Target, the sulfurtransferase TusA from Hyphomicrobiales: MIFGVSSTSLDLRGLNCPLPVLRTRKMLRRLAHGCRLIVECTDPLAVIDIPHLLRETGDTLEHQEASNGLFIFHIKRGKG

Starting nanobody, numbered sequentially along the chain: EVQLVESGGGLVQAGGSLRLSCVASGIIPDDAILAWYRQPPGNERDWVATIHETRTGYADSVKGRFTVSRDNAKNTLYLQMNSLEPEDTATYYCWDWGRKIWGQGTLVTVSS

Folding the sequences together gives this model.
């Protein structure tokens, strides 16, 4: 079986700092190179904290969305 | 009751710059989470930038061109907008996450 790219969702709505960062980091560690992670947050600090986390881990923020208090981060797992 | 009042909008040519201000009528705590949103004509409000203390976050479409900052002594939130594009045309609003209050908005029009 050949999986070129997979996508995982992580629902962190209702969780506040520091939990969104901690849970996102934990999930990223479980994902293989090239896998995608979609993270949903309602914490207003997520738009600061998640991009900062990804710079530290070497993963890519491909896209982020913001609507009605919901922030969605489309992340690609890097080499690591 | 705190009110937020935006100003500094206007007509500007593409490539130009504007600085928006948002003045609060009362004291906003130093640790408030403050943001700029914008509403393009006929569209929903889109998030632009957030500031908490000295840390900032930006929407993909404005990163590198816009800078949010705050002057606590003046109760003022700023948005410096550089390299403006026609797609930046919108009514710009400031937002206080803790109090759930919006300003009334200031119109920015970017002509090509």
């Amino acid at each position: 079986m050949i999986f070129g790219v997979s996508s995982t969702s992580l629902d962190l709505r209702g969780l506040n700092c520091p939990l969104p960062v901690l849970r996102t980091r934990k999930m990223l560690r479980r994902l293989a190179h090239g896998c995608r992670l979609i993270v949903e947050c309602t914490d207003p600090l997520a738009v600061i904290d998640i991009p900062h986390l990804l710079r530290e881990t070497g993963d890519t923020l491909e896209h982020q969305e913001a609507s009605n208090g919901l922030f969605i981060f489309h992340i690609k797992r890097g080499k690591g | 009751e705190v009110q937020l009042v935006e100003s500094g909008g206007g007509l500007v040519q593409a490539g130009g710059s504007l600085r928006l201000s948002c003045v609060a009528s009362g004291i906003i705590p130093d640790d408030a989470i403050l943001a700029w949103y914008r509403q393009p004509p006929g569209n929903e409000r889109d998030w632009v930038a957030t500031i908490h203390e000295t840390r900032t976050g930006y929407a993909d479409s404005v990163k590198g061109r816009f800078t949010v900052s705050r002057d606590n002594a003046k109760n003022t939130l700023y948005l410096q907008m550089n390299s403006l594009e026609p797609e930046d045309t919108a009514t710009y609003y400031c937002w206080d996450w803790g109090r759930k209050i919006w300003g009334q908005g200031t119109l920015v029009t970017v002509s090509s």

All structures and binding effects here are computed predictions, not measurements.

Problem: The binder's I33, in CDR1, rests against the target's P44 and L45. How does I33→Y look for predicted binding?

Solution: Poor; modelled binding deteriorates, and the starting design remains the template for the next step. The variant cannot be placed reliably on the target. An aromatic ring may be too bulky for this spot.

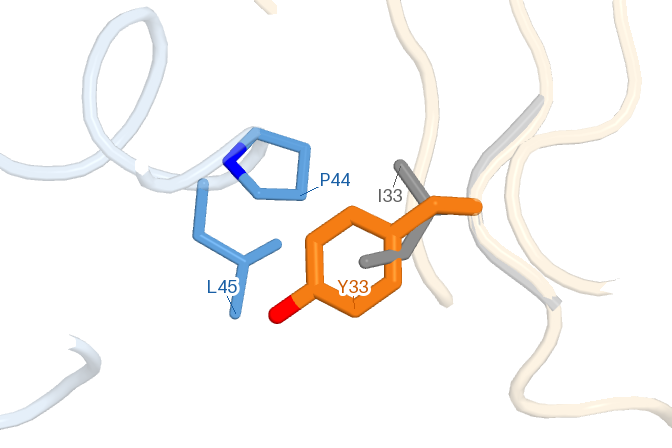
I33→Y overlaid on the earlier pose near P44 and L45, with the old side chain gray, the new one orange and target residues blue. These views use one predicted model apiece and draw its polar contacts as dashes; the discussion ignores those that don't recur across predictions.

Problem: I33→V shortens the same side chain, which contacts the target's P44 and L45. Is the variant a predicted upgrade or downgrade?

Solution: A downgrade, so I33 stays. Again no dependable pose emerges. Valine is hydrophobic and branched like isoleucine, so the missing carbon may be needed to fill the space.

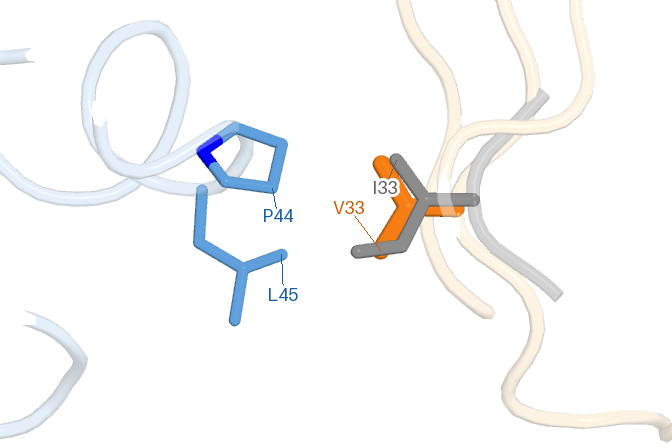
I33→V beside the target's P44 and L45.

Problem: The binder's R55, in CDR2, lies against the target's I48 and forms a salt bridge with its D49. True or false: the R55→G variant is predicted to bind less tightly than the template.

Solution: False; it is predicted to bind more tightly and becomes the template. G55 only grazes I48, and the salt bridge is gone. Lost contacts cannot explain a gain, but glycine may relieve crowding or let the loop bend more comfortably.

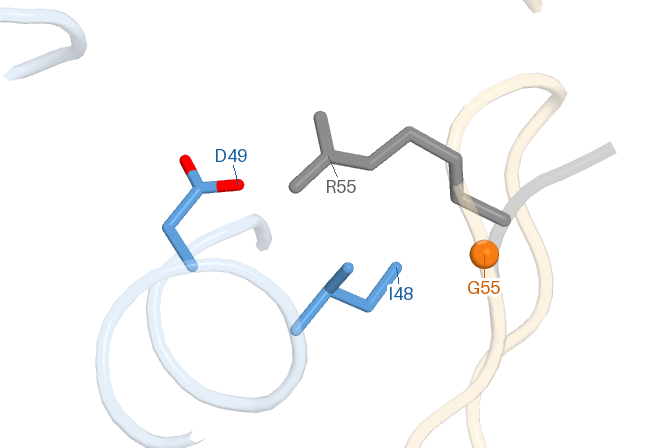
R55→G with the target's I48 and D49.

Problem: The binder's H52, in CDR2, sits against the target's L45. Is the H52→Y variant expected to be a poorer binder than the template?

Solution: Yes, a far poorer one in the prediction, and it is dropped. Its placement on the target is uncertain. Tyrosine's longer ring system may not fit where histidine does.

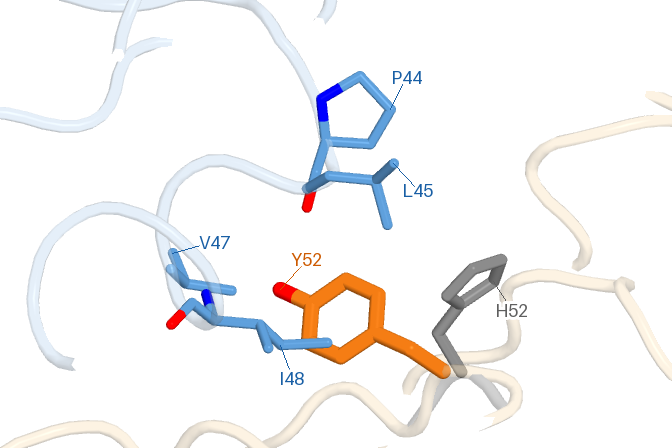
H52→Y overlaid on the earlier pose, with the target's P44, L45, V47 and I48.

Problem: The binder's T56, in CDR2, brushes the target's V47 and I48. How does T56→S look for predicted binding?

Solution: Unremarkable, with modelled binding about unchanged, so T56 stays. Serine keeps only a faint contact with I48. Threonine's extra methyl group apparently contributes little.

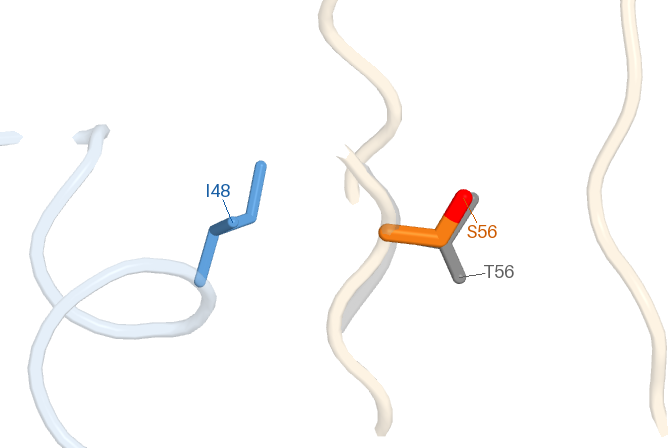
T56→S near the target's I48.

Problem: I33→T puts a hydroxyl in the binder side chain that meets the target's P44 and L45. For predicted binding, is this an upgrade or a downgrade?

Solution: A downgrade, and the template stands. T33 still contacts both residues. The binder's T50 gains contact with the target's P44, and its W97 touches and hydrogen-bonds to the target's D43, while its D60 loses a hydrogen bond to the backbone of the target's Q64. The additions do not compensate, perhaps because a smaller, more polar side chain suits this hydrophobic patch poorly.

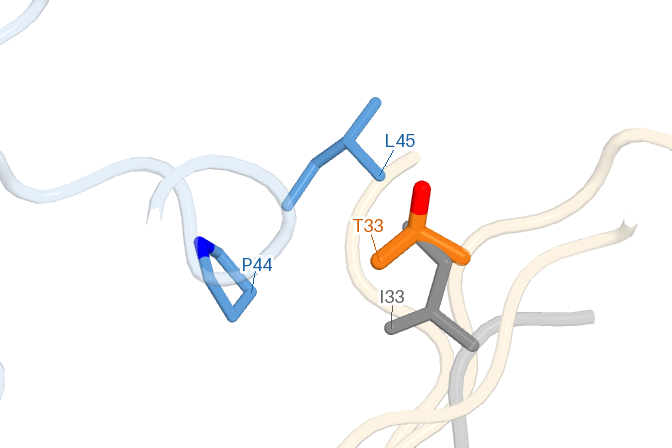
I33→T beside the target's P44 and L45.

Problem: T56→W places a large ring where the binder's threonine skims the target's V47 and I48. True or false: the variant is predicted to bind less tightly than the template.

Solution: False; predicted binding is roughly equal, and T56 is kept. Even tryptophan makes only glancing contact with I48. Since small and large side chains fare alike, this position probably points mostly toward solvent.

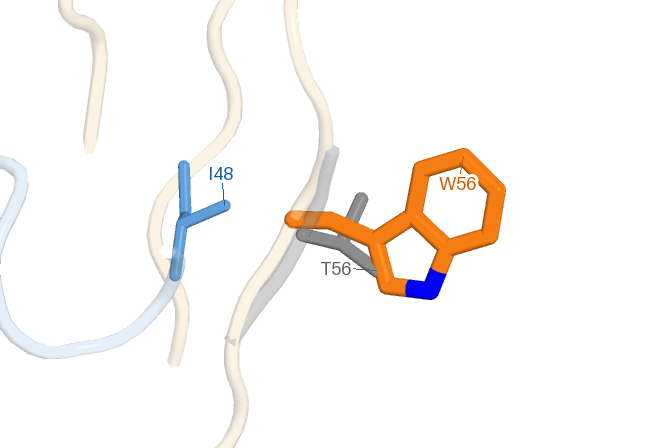
T56→W near the target's I48.

Problem: H52→V replaces the binder's ring against the target's L45 with a small, branched hydrophobic group. Is the variant expected to be a poorer binder than the template?

Solution: Yes, far poorer by prediction, so H52 stays. No trustworthy pose is found. With both tyrosine and valine losing heavily, histidine's particular shape or polarity seems to matter.

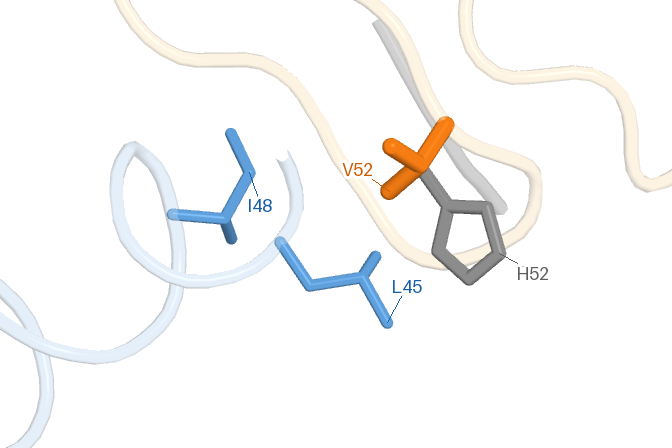
H52→V with the target's L45 and I48.

Problem: The binder's W97, in CDR3, leans on the target's P44 and F71. How does W97→I look for predicted binding?

Solution: Poor; modelled binding deteriorates, and the mutation is discarded. I97 retains P44 but no longer reaches F71. Aromatic rings often stack well against proline, so the loss of a flat face may be the cost.

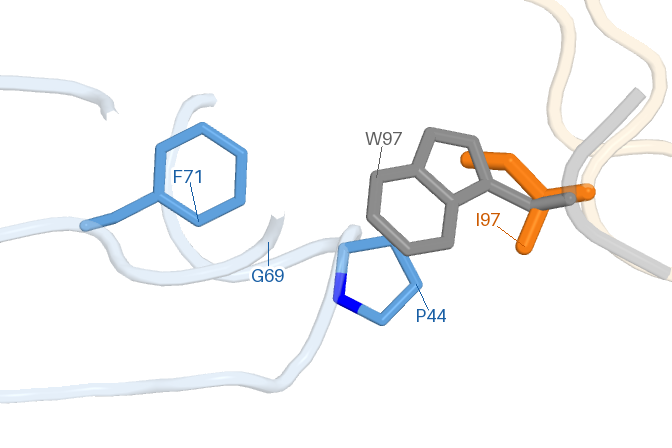
W97→I with the target's P44, G69 and F71.

Problem: In the current template, the binder's Y58, in CDR2, has only marginal contact with the target's Q64. Is the Y58→K variant a predicted upgrade or downgrade?

Solution: An upgrade, and the new template carries both G55 and K58. K58 hydrogen-bonds through its backbone to Q64, as Y58 does in the starting design. Because this bond does not use the side chain, lysine may help indirectly, by letting the main chain settle against the target.

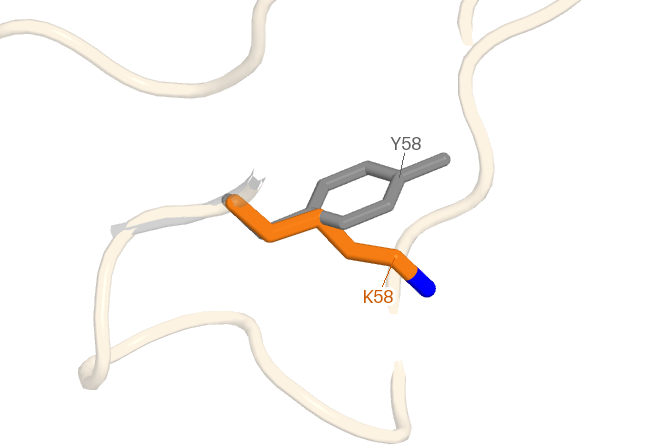
Y58→K, with no target residue close enough to be drawn.

Problem: The binder's G57, in CDR2, lightly touches the target's V47 and I48. True or false: the G57→R variant is predicted to bind less tightly than the template.

Solution: True, it is predicted to bind far less tightly, and G57 stays. The variant has no reliable pose. Glycine probably lets the backbone approach the target's helix closely, leaving no room for arginine.

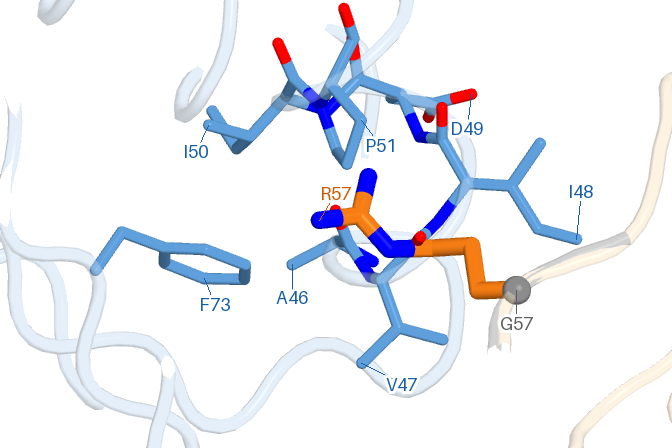
G57→R overlaid on the earlier pose, with the target's A46 through P51 and F73.

Problem: The binder's G55 just grazes the target's I48. Is the G55→L variant expected to be a poorer binder than the template?

Solution: Yes, a much poorer predicted binder, so G55 is retained. Leucine might seem a natural partner for I48, yet no convincing pose results. As with arginine here, the side chain may crowd the interface or hinder a loop shape that glycine allows.

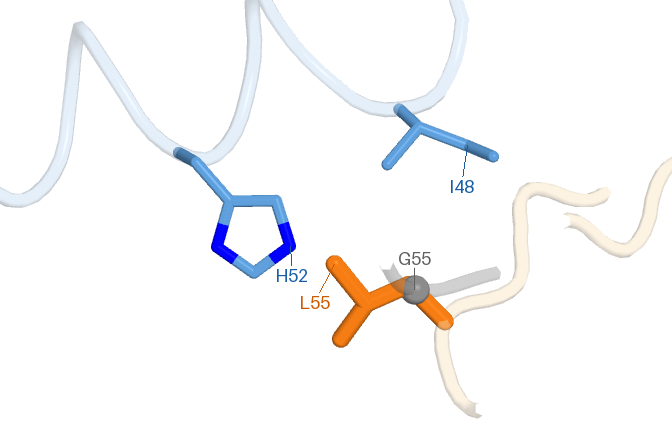
G55→L with the target's I48 and H52.

Problem: The template now includes K58, and its T56 still brushes the target's V47 and I48. How does T56→S look for predicted binding in this setting?

Solution: Unremarkable once more, with modelled binding much the same and the template unchanged. S56 makes only slight contact with I48, supporting the view that this side chain is peripheral.

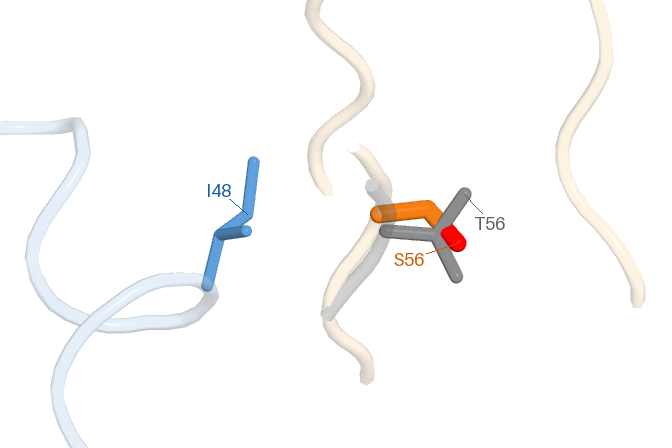
T56→S in the K58 template, near the target's I48.

Problem: W97→Y puts a smaller aromatic ring where the binder meets the target's P44 and F71. For predicted binding, is this an upgrade or a downgrade?

Solution: An upgrade, and Y97 joins the template. Tyrosine keeps the P44 contact and gives up F71, while the binder's framework residue D60 gains contact with the target's Q64. Isoleucine also gives up F71 but fares worse, so that contact does not decide the outcome. A compact ring against P44 may let the binder seat itself better.

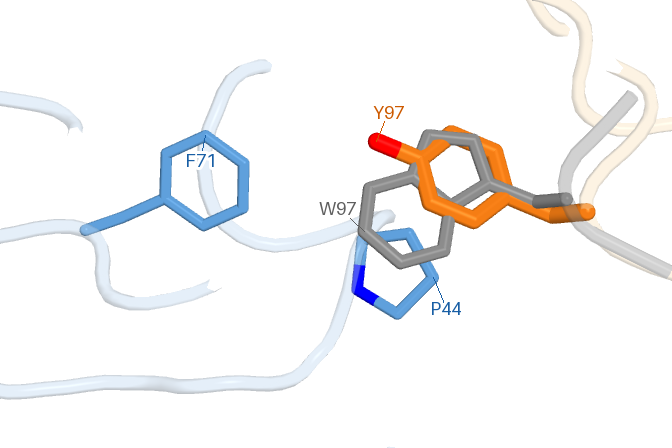
W97→Y with the target's P44 and F71.

Problem: I33→K introduces a charge where the binder touches the target's P44 and L45. True or false: the variant is predicted to bind less tightly than the template.

Solution: True, predicted binding is weaker, and I33 stays. K33 contacts L45 but loses P44. A flexible, charged chain probably covers this nonpolar surface less well than isoleucine.

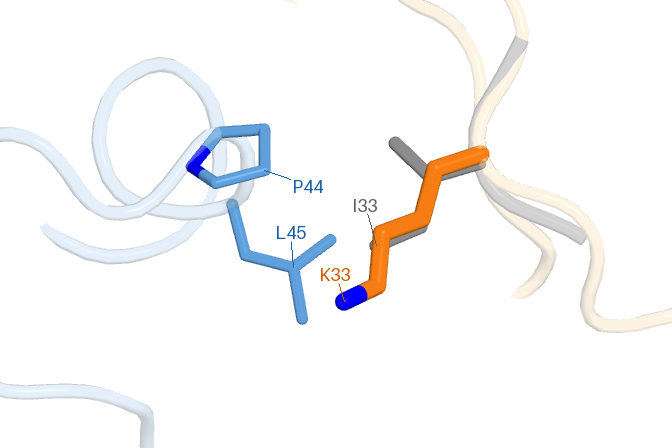
I33→K beside the target's P44 and L45.

Problem: G55→D adds a short acidic side chain where the binder's glycine skims the target's I48. Is the variant expected to be a poorer binder than the template?

Solution: Yes, a poorer predicted binder, and it is set aside. D55 presses more fully against I48, but the binder's D60 loses its hydrogen bond to the target's H63 and its packing against Q64. Repulsion from the target's D49 could contribute. However, positive, hydrophobic and negative side chains all trail glycine, which points more toward limited room or backbone geometry.

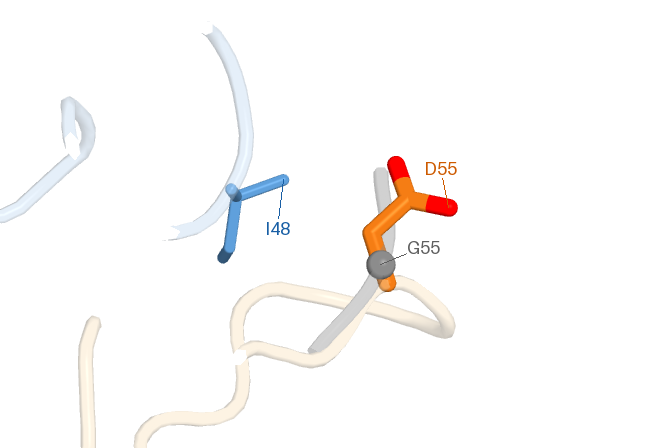
G55→D near the target's I48.

The best design combines R55→G, Y58→K and W97→Y. It is predicted to bind far better than the starting nanobody, with moderate confidence in its modelled interface.

Final sequence: EVQLVESGGGLVQAGGSLRLSCVASGIIPDDAILAWYRQPPGNERDWVATIHETGTGKADSVKGRFTVSRDNAKNTLYLQMNSLEPEDTATYYCWDYGRKIWGQGTLVTVSS

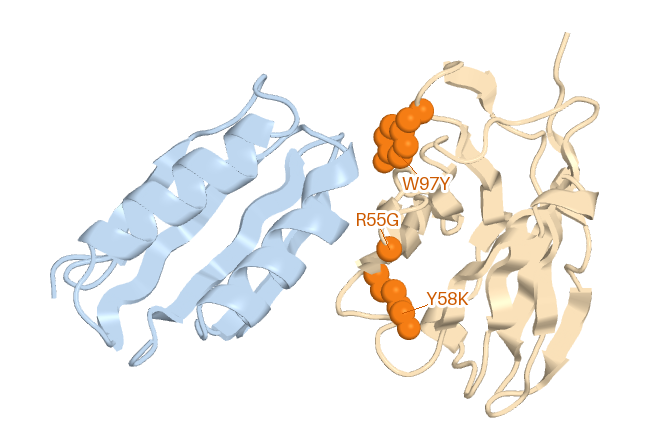
The whole final complex, with the target pale blue, the binder pale orange and side chains that differ from the start shown as orange spheres.

The predictions favor a close fit around the target's helical residues P44, L45 and V47. On the binder, that means isoleucine at 33 against P44 and L45, histidine at 52 against L45, and an aromatic ring at 97 against P44, preferably tyrosine. The binder's T50 contacts V47, and its framework W47 covers V47, A66 and F71, though neither is tested by mutation.

Along the target's strand, the favored design has lysine at binder position 58, with a backbone hydrogen bond to Q64. The binder's D60, also untested, hydrogen-bonds to H63 and the Q64 backbone.

Near the target's I48, the predictions favor glycine at binder positions 55 and 57, even at the cost of the salt bridge to D49, while 56 tolerates both serine and tryptophan. They argue against adding side chains at those glycines, swapping H52 for tyrosine or valine, using isoleucine at 97, or making residue 33 smaller, bulkier or more polar.